A helical minibinder against cytosine deaminase

A glutamate stands in the middle of this site on cytosine deaminase, one helical turn from an arginine and flanked by nonpolar side chains. A binder here meets charged and greasy surfaces side by side. Ours is a 70-residue minibinder that faces the site with two helices. Every structure and binding outcome described here is computed, not measured.

The target sequence is: MAIESHHFDFMLEAIREAEASIAQGGLPIGAVLTRDNKIIARGHNNRVQENNPILHGEMSCLREAGAISFHDTVMYTTLSPCSMCAGALGLFKVKLVVIGESVTFEGSKDILDKFGIPWIDLADERSITMMKNWRSIPANERLWQGDIGN

The starting binder is: MAKKLTKEEILEKLKDTAEYYEEALERAAEYYFSKYGIGEGLEKFERYAKFLLNREEAEVKFYLKRLKEN

Modelled complex:
């Protein structure tokens, strides 16, 4: 279906946000938020850039979007959301969460389920290899572990 | 069912990929050389450029796989 191809296009944009994070020394986790098939906000993990552990990719994206209604929005994130982000997406009743991959991190699909938020896991090889390649450096693996509370 | 990408659509996506990473490398060079000078900036730029080329390869492989699935 055209919808599936469309999801991969927006996931590419989220991946490109993640790439921008690496240029700044941060974690390669990116997100874009769409409404009516148009990007209305974008962001990446800013844990390192802003010294702030709650600024995951999804949270940075929601911050960029501002205080709007999220009921008709779709969140594209390169990596399955953690419990904090899943809770925020549920609280604001995002219409759909499209996940790039959950190989690196299973995340909190169960929290999305509890809020009744549908999700699609693309298993996008671009997202998977991005995290795998980045994590192969021990210092980056330590950043990753810290980002998920380890 | 997913809509298959036409040959023309794949060609356009590959062109977009090439243009994006060409611009990304140019921006990175401007950033690193401006901020750190040519000496230190070159080392930082080379490391990031290797990453960007890996990402470009991943995008190309993605579209070639989709073409094969058509």
């Amino acid at each position: 279906m055209a919808i599936e191809s469309h999801h991969f296009d927006f996931m590419l944009e989220a991946i490109r946000e993640a790439e921008a994070s690496i240029a700044q020394g941060g974690l390669p986790i990116g997100a874009v938020l769409t409404r009516d098939n148009k990007i209305i906000a974008r962001g990446h993990n800013n844990r390192v850039q802003e010294n702030n552990p709650i600024l995951h990719g999804e949270m940075s994206c929601l911050r960029e979007a501002g205080a709007i209604s999220f009921h008709d929005t779709v969140m594209y994130t390169t990596l399955s959301p953690c419990s904090m982000c899943a809770g925020a997406l549920g609280l604001f009743k995002v219409k759909l969460v499209v996940i790039g991959e959950s190989v690196t991190f299973e995340g909190s699909k169960d929290i999305l389920d509890k809020f009744g938020i549908p999700w699609i896991d693309l298993a996008d090889e671009r997202s998977i290899t991005m995290m795998k390649n980045w994590r192969s450096i021990p210092a980056n693996e330590r950043l990753w572990q810290g980002d998920i509370g380890n | 069912m997913a809509k298959k990408l036409t040959k023309e659509e794949i060609l356009e996506k590959l062109k977009d990929t090439a243009e994006y990473y060409e611009e990304a490398l140019e921006r990175a060079a401007e950033y690193y050389f401006s901020k750190y000078g040519i000496g230190e900036g070159l080392e930082k730029f080379e490391r990031y450029a290797k990453f960007l080329l890996n990402r470009e390869e991943a995008e190309v492989k993605f579209y070639l796989k989709r073409l094969k699935e058509n």

The central glutamate is target E19. Each mutant is made from, and compared with, the template, meaning the best design so far. Substitutions always refer to binder residues.

We begin with E59→D in helix 2, where the glutamate rests against target L12 and forms a salt bridge with target R16, despite lying near the like charge of E19. Predicted binding is much weaker, and the mutant has no reliable placement on the target. Aspartate keeps the charge but is one carbon shorter, so reach probably matters.

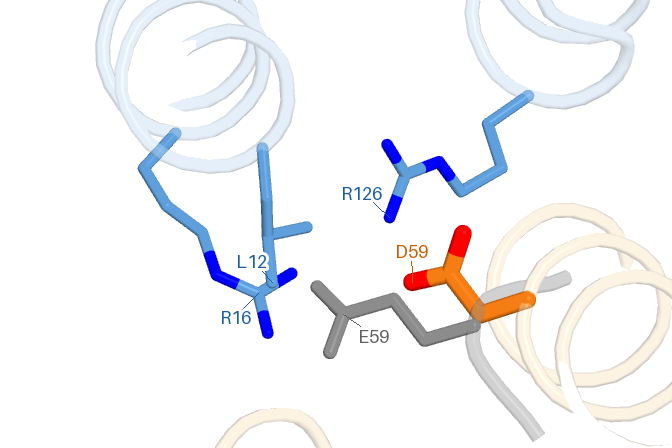
E59→D near target L12, R16 and R126, with the old side chain gray, the new one orange and target residues blue. Here and below, any dashes link polar atoms that lie close in one sampled model; some don't hold up in repeat predictions, and the text doesn't count them.

F62→A removes a ring that lies against target F8 and R126. This mutant is expected to be a far weaker binder. No dependable complex emerges, plausibly because a methyl group cannot cover the surface that the ring did.

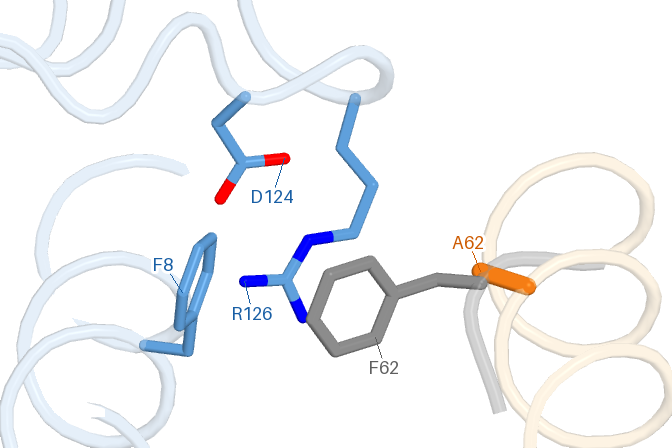
F62→A laid onto the template's pose, with target F8, D124 and R126.

Binder Y48 touches target I22 and A23 and hydrogen bonds to the backbone of E19. With Y48→W, predicted binding is about the same, so tyrosine stays. Tryptophan keeps the packing but loses that hydrogen bond, and binder Y32 and R55 lose hydrogen bonds too. The larger ring may compensate by burying more surface.

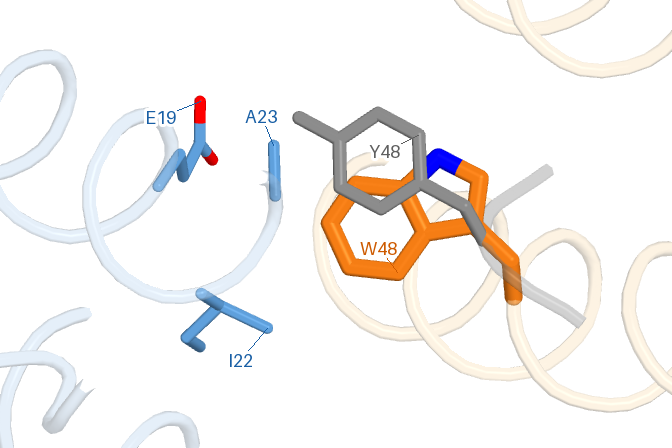
Y48→W beside target E19, I22 and A23.

In helix 1, Y32→M replaces a tyrosine that hydrogen bonds to the backbone of target A23. There is little change in predicted binding, and the template stands. Methionine makes no lasting contact, while binder E59 switches its salt bridge from target R16 to R126. The tyrosine's hydrogen bond seems to be worth little.

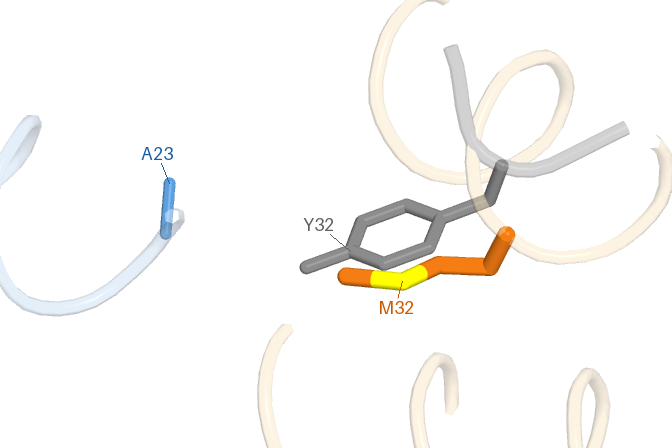
Y32→M beside target A23.

A2→E puts a charge in the binder's opening loop, where alanine only grazes the target's own A2 and E4. Predicted binding becomes far weaker, and the binder's position is uncertain. Repulsion from target E4 is possible, but such faint contacts do not explain so large an effect.

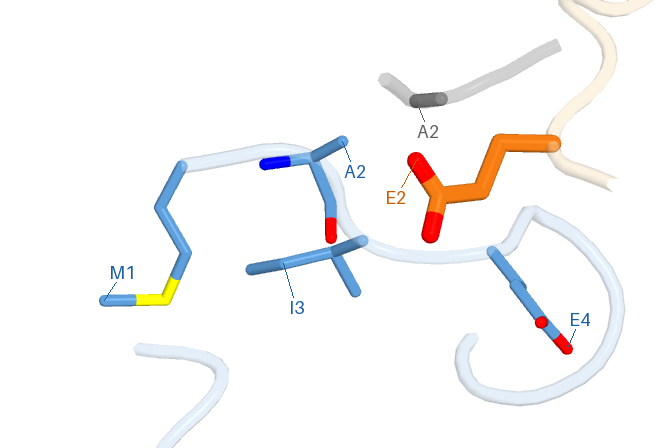
Binder A2→E near target M1, A2, I3 and E4.

T17→W enlarges a helix 1 residue that just brushes target R16. The result is expected to be a weaker binder, with no well-defined docking. There may be too little room for an indole here.

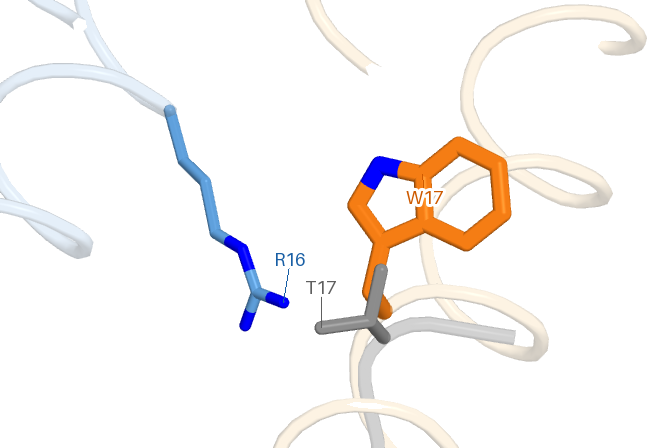
T17→W beside target R16.

R55→M replaces a helix 2 arginine that contacts target E19 and M130, forms a salt bridge with E19, and hydrogen bonds to target T129 and the backbone of R126. Predicted binding is stronger, and this mutant becomes the template. Methionine settles against target R126 and M130, and binder A58 now meets T129. A likely reading is that arginine's polar bonds did not repay the cost of taking its charge out of water, whereas methionine suits the nonpolar surface around M130.

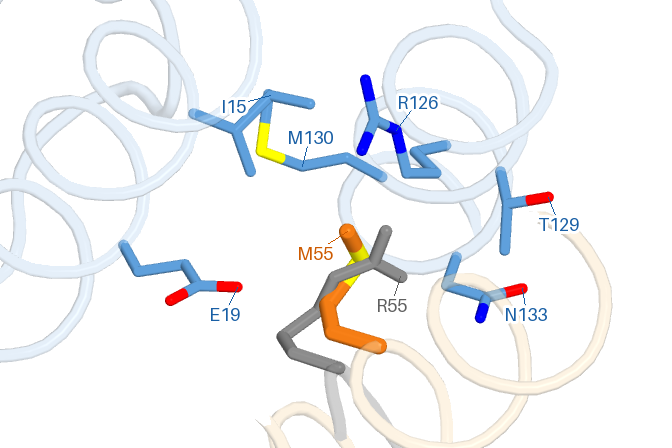
R55→M among target I15, E19, R126, T129, M130 and N133.

In this template binder Y32 only skims target I22 and A23, and Y32→F takes away its hydroxyl. The mutant is expected to be a stronger binder, so F32 is carried forward with M55. The ring now sits against target A23. Elsewhere, binder A2 meets target A2 and binder L52 meets E19, while binder E59 is no longer close to E19's charge. Binder Y20 loses a hydrogen bond to E19, and binder R47 leaves target I137. Since methionine brought no gain at position 32, a rigid, wholly nonpolar ring may be what fits.

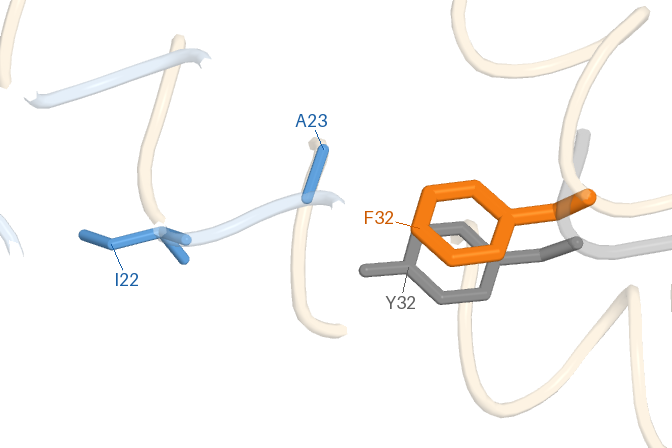
Y32→F beside target I22 and A23.

Y48→F makes the same chemical change at the tyrosine that touches target I22 and A23 and bonds to the E19 backbone. Here predicted binding is much weaker, and no trustworthy pose is found. The hydroxyl probably anchors this ring. Tryptophan managed without that bond in an earlier template, perhaps through extra bulk that phenylalanine lacks.

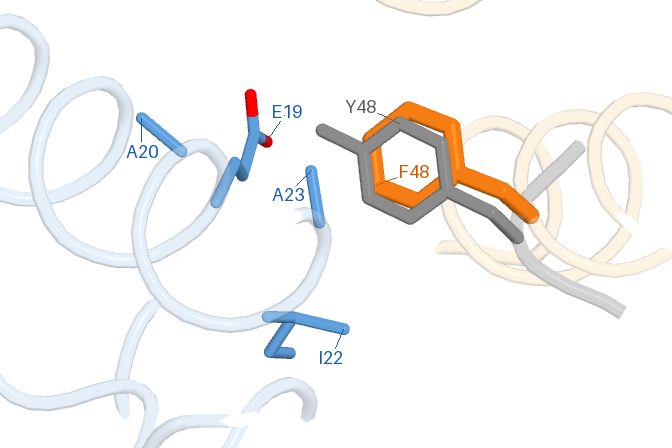
Y48→F laid onto the template's pose, with target E19, A20, I22 and A23.

N54→G removes a helix 2 side chain that by now has only marginal contact with target N133. Predicted binding is stronger, and G54 joins M55 and F32 in the template. Glycine has no steady contact of its own, but binder Y20 regains its hydrogen bond to target E19, binder E59 again lies near E19, and binder M55 loses a contact with it. Glycine usually destabilizes a helix, and these shifts do not clearly explain the gain.

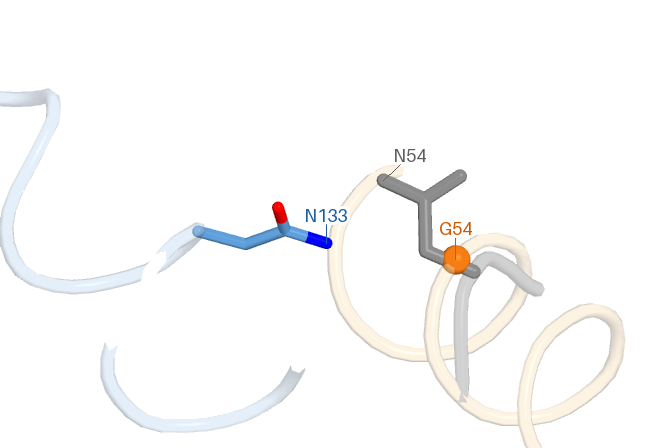
N54→G beside target N133.

K3→R exchanges positive side chains at a loop position with no persistent target contact. Predicted binding is essentially unchanged, and lysine is kept. The arginine just reaches target S5, apparently too lightly to matter.

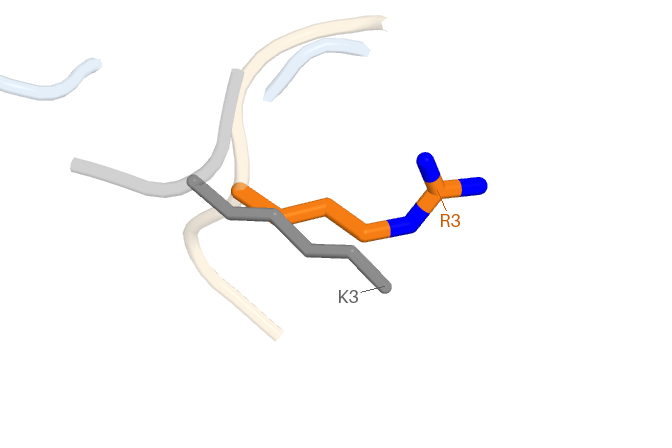
K3→R, with no target residue close enough to be drawn.

Binder A58 lies against target T129, and A58→Y puts a large ring in its place. This is expected to be a much weaker binder. It cannot be placed with confidence, which suggests that helix 2 runs too close to the target here to admit a tyrosine.

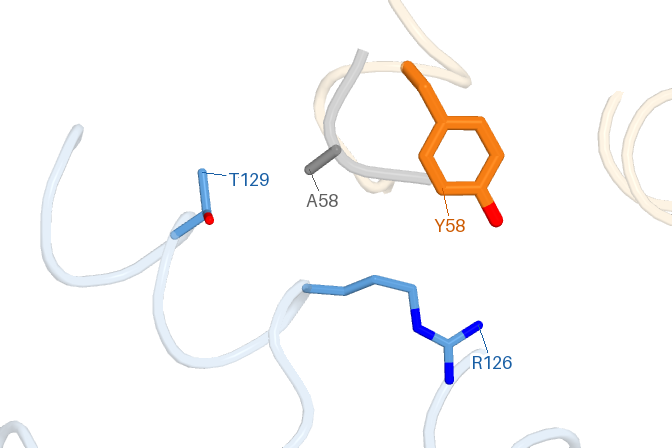
A58→Y laid onto the template's pose, with target R126 and T129.

Farther along helix 2, R66→I replaces an arginine at the fringe of target F8. Predicted binding is weaker. Isoleucine makes no stable contact, although binder E59 gains one with target R126. The contacts say little about the cause; a beta-branched residue may suit the helix less well.

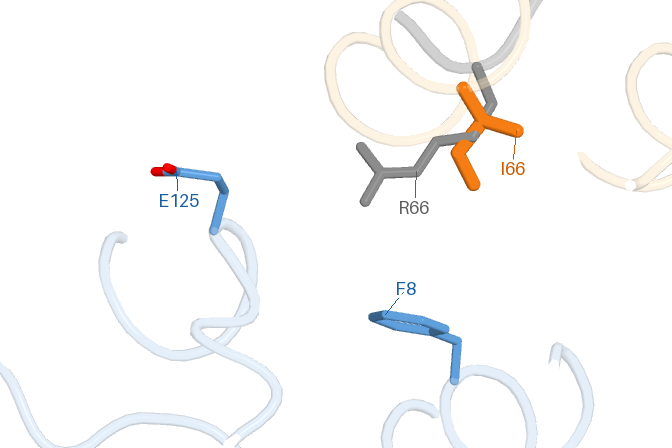
R66→I near target F8 and E125.

Y20→E changes a helix 1 tyrosine that leans on target R16 and hydrogen bonds to E19. The mutant is expected to be a far weaker binder, even though the glutamate still touches R16 and forms a salt bridge with it. The bond to E19 is gone, and binder E59 trades its packing against target L12 for R126. A new ion pair apparently cannot offset losing the ring and bringing another negative charge near E19.

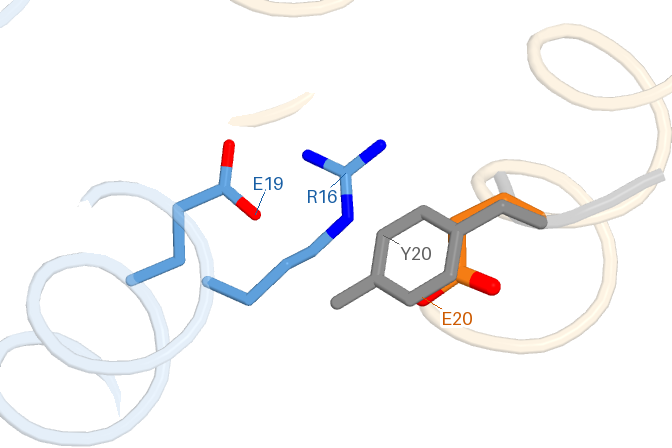
Y20→E beside target R16 and E19.

F62→Q sets a polar amide where the ring meets target F8 and R126. Predicted binding is far weaker, with no settled arrangement of the two chains. Together with the alanine mutant, this suggests that the position needs a broad nonpolar face.

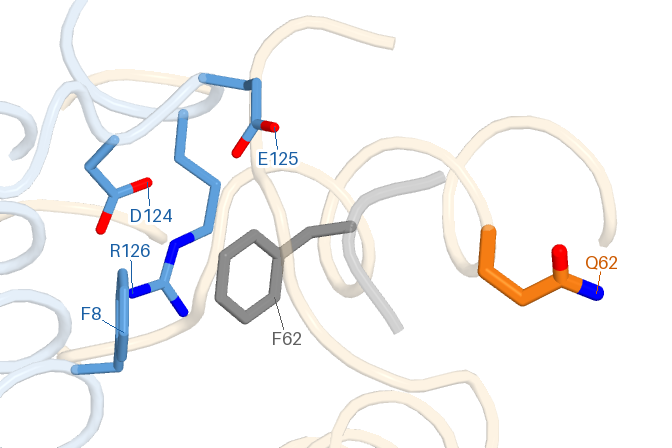
F62→Q laid onto the template's pose, with target F8, D124, E125 and R126.

Binder Y21 hydrogen bonds to target R16 and E19 and also rests against E19. Y21→H offers a smaller ring that can still form hydrogen bonds. Predicted binding turns out much weaker, and the docking is unresolved. Histidine is probably too short to stand in for the tyrosine hydroxyl.

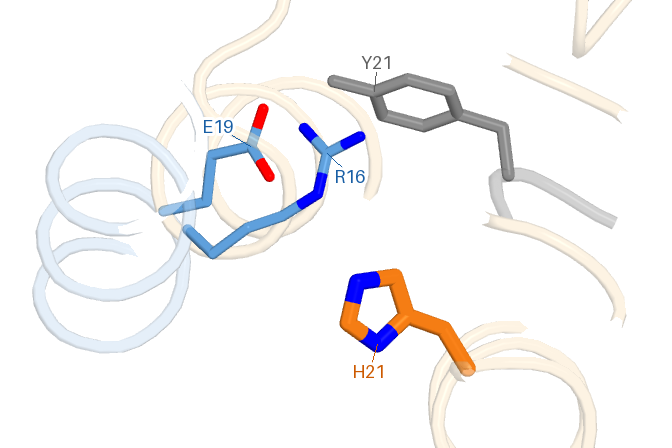
Y21→H laid onto the template's pose, with target R16 and E19.

Y21→D gives the same position, facing target R16 and E19, a short acidic side chain. This too is expected to be a much weaker binder, again without a credible pose. Aspartate has even less reach and may be repelled by E19.

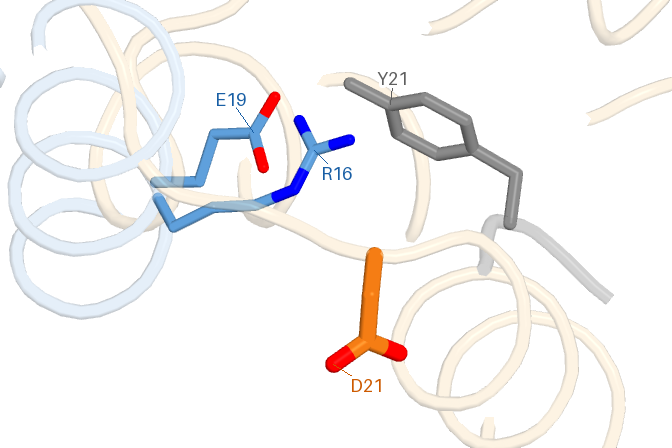
Y21→D laid onto the template's pose, with target R16 and E19.

Y20→W enlarges the ring that lies on target R16 and bonds to E19. Predicted binding holds about level, and the template keeps tyrosine. Tryptophan loses the hydrogen bond but contacts both residues, while binder E59 also touches target R126. Set beside the glutamate mutant, this suggests that aromatic surface matters more here than the hydroxyl.

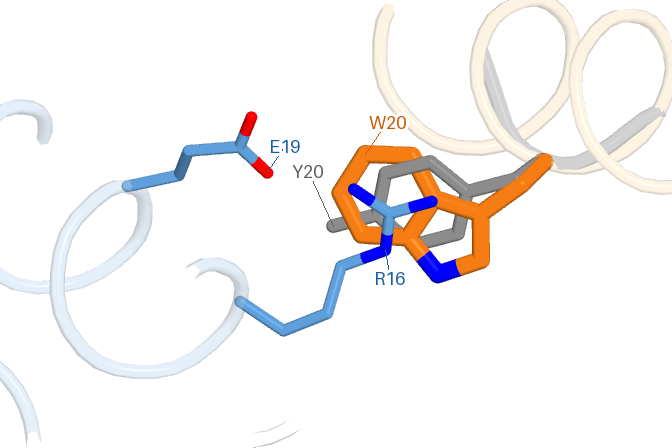
Y20→W beside target R16 and E19.

F32→Y returns a hydroxyl to the ring that sits against target A23. Predicted binding is much weaker, so phenylalanine stays. Tyrosine scarcely reaches A23, and new contacts from binder R47 to target I137 and binder E59 to target R126 do not compensate. The hydroxyl may hinder close packing, though the contacts do not explain why this loss exceeds the earlier gain.

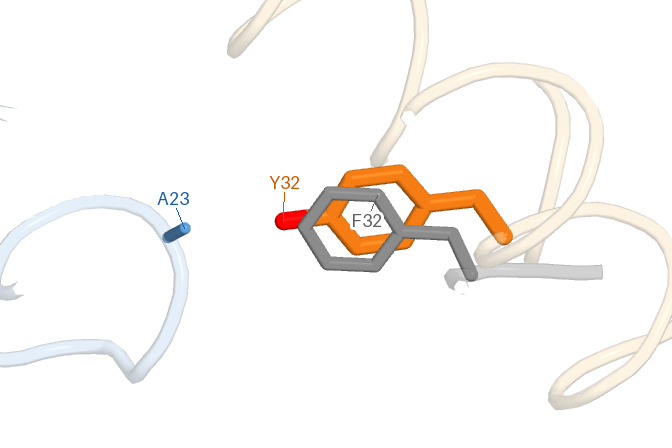
F32→Y beside target A23.

The best design overall carries Y32→F/N54→G/R55→M. It is expected to be a much stronger binder than the starting design, and its interface is predicted with confidence.

Its sequence is: MAKKLTKEEILEKLKDTAEYYEEALERAAEYFFSKYGIGEGLEKFERYAKFLLGMEEAEVKFYLKRLKEN

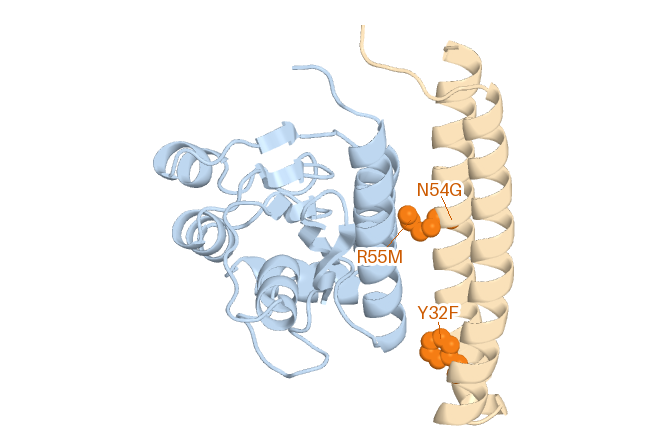
The final complex, with the target pale blue, the binder pale orange and the side chains that differ from the start as orange spheres.

Against this target, the predictions favor aromatic side chains around the charged center. Binder position 21 does best with tyrosine, which reaches both target R16 and E19, while position 20 accepts tyrosine or tryptophan over R16. Position 59 favors glutamate, long enough to meet target L12 and R16. At one end of the site, target I22 and A23 are best served by tyrosine or tryptophan at binder position 48 and phenylalanine at 32. At the other, target F8 and R126 favor phenylalanine at binder position 62. Toward target T129 and M130, the preferred binder residues are methionine at 55 and a small alanine at 58, with glycine nearby at 54.

The predictions disfavor shortening binder E59, shrinking the rings at 21 or 62, bulky rings at 17 or 58, acids at 2, 20 or 21, and isoleucine at 66. They also treat each hydroxyl according to its surroundings, favoring its removal from binder Y32 and penalizing its removal from Y48. A salt bridge alone is a poor guide: at both 20 and 55, predicted binding is stronger with an uncharged side chain that packs against the target.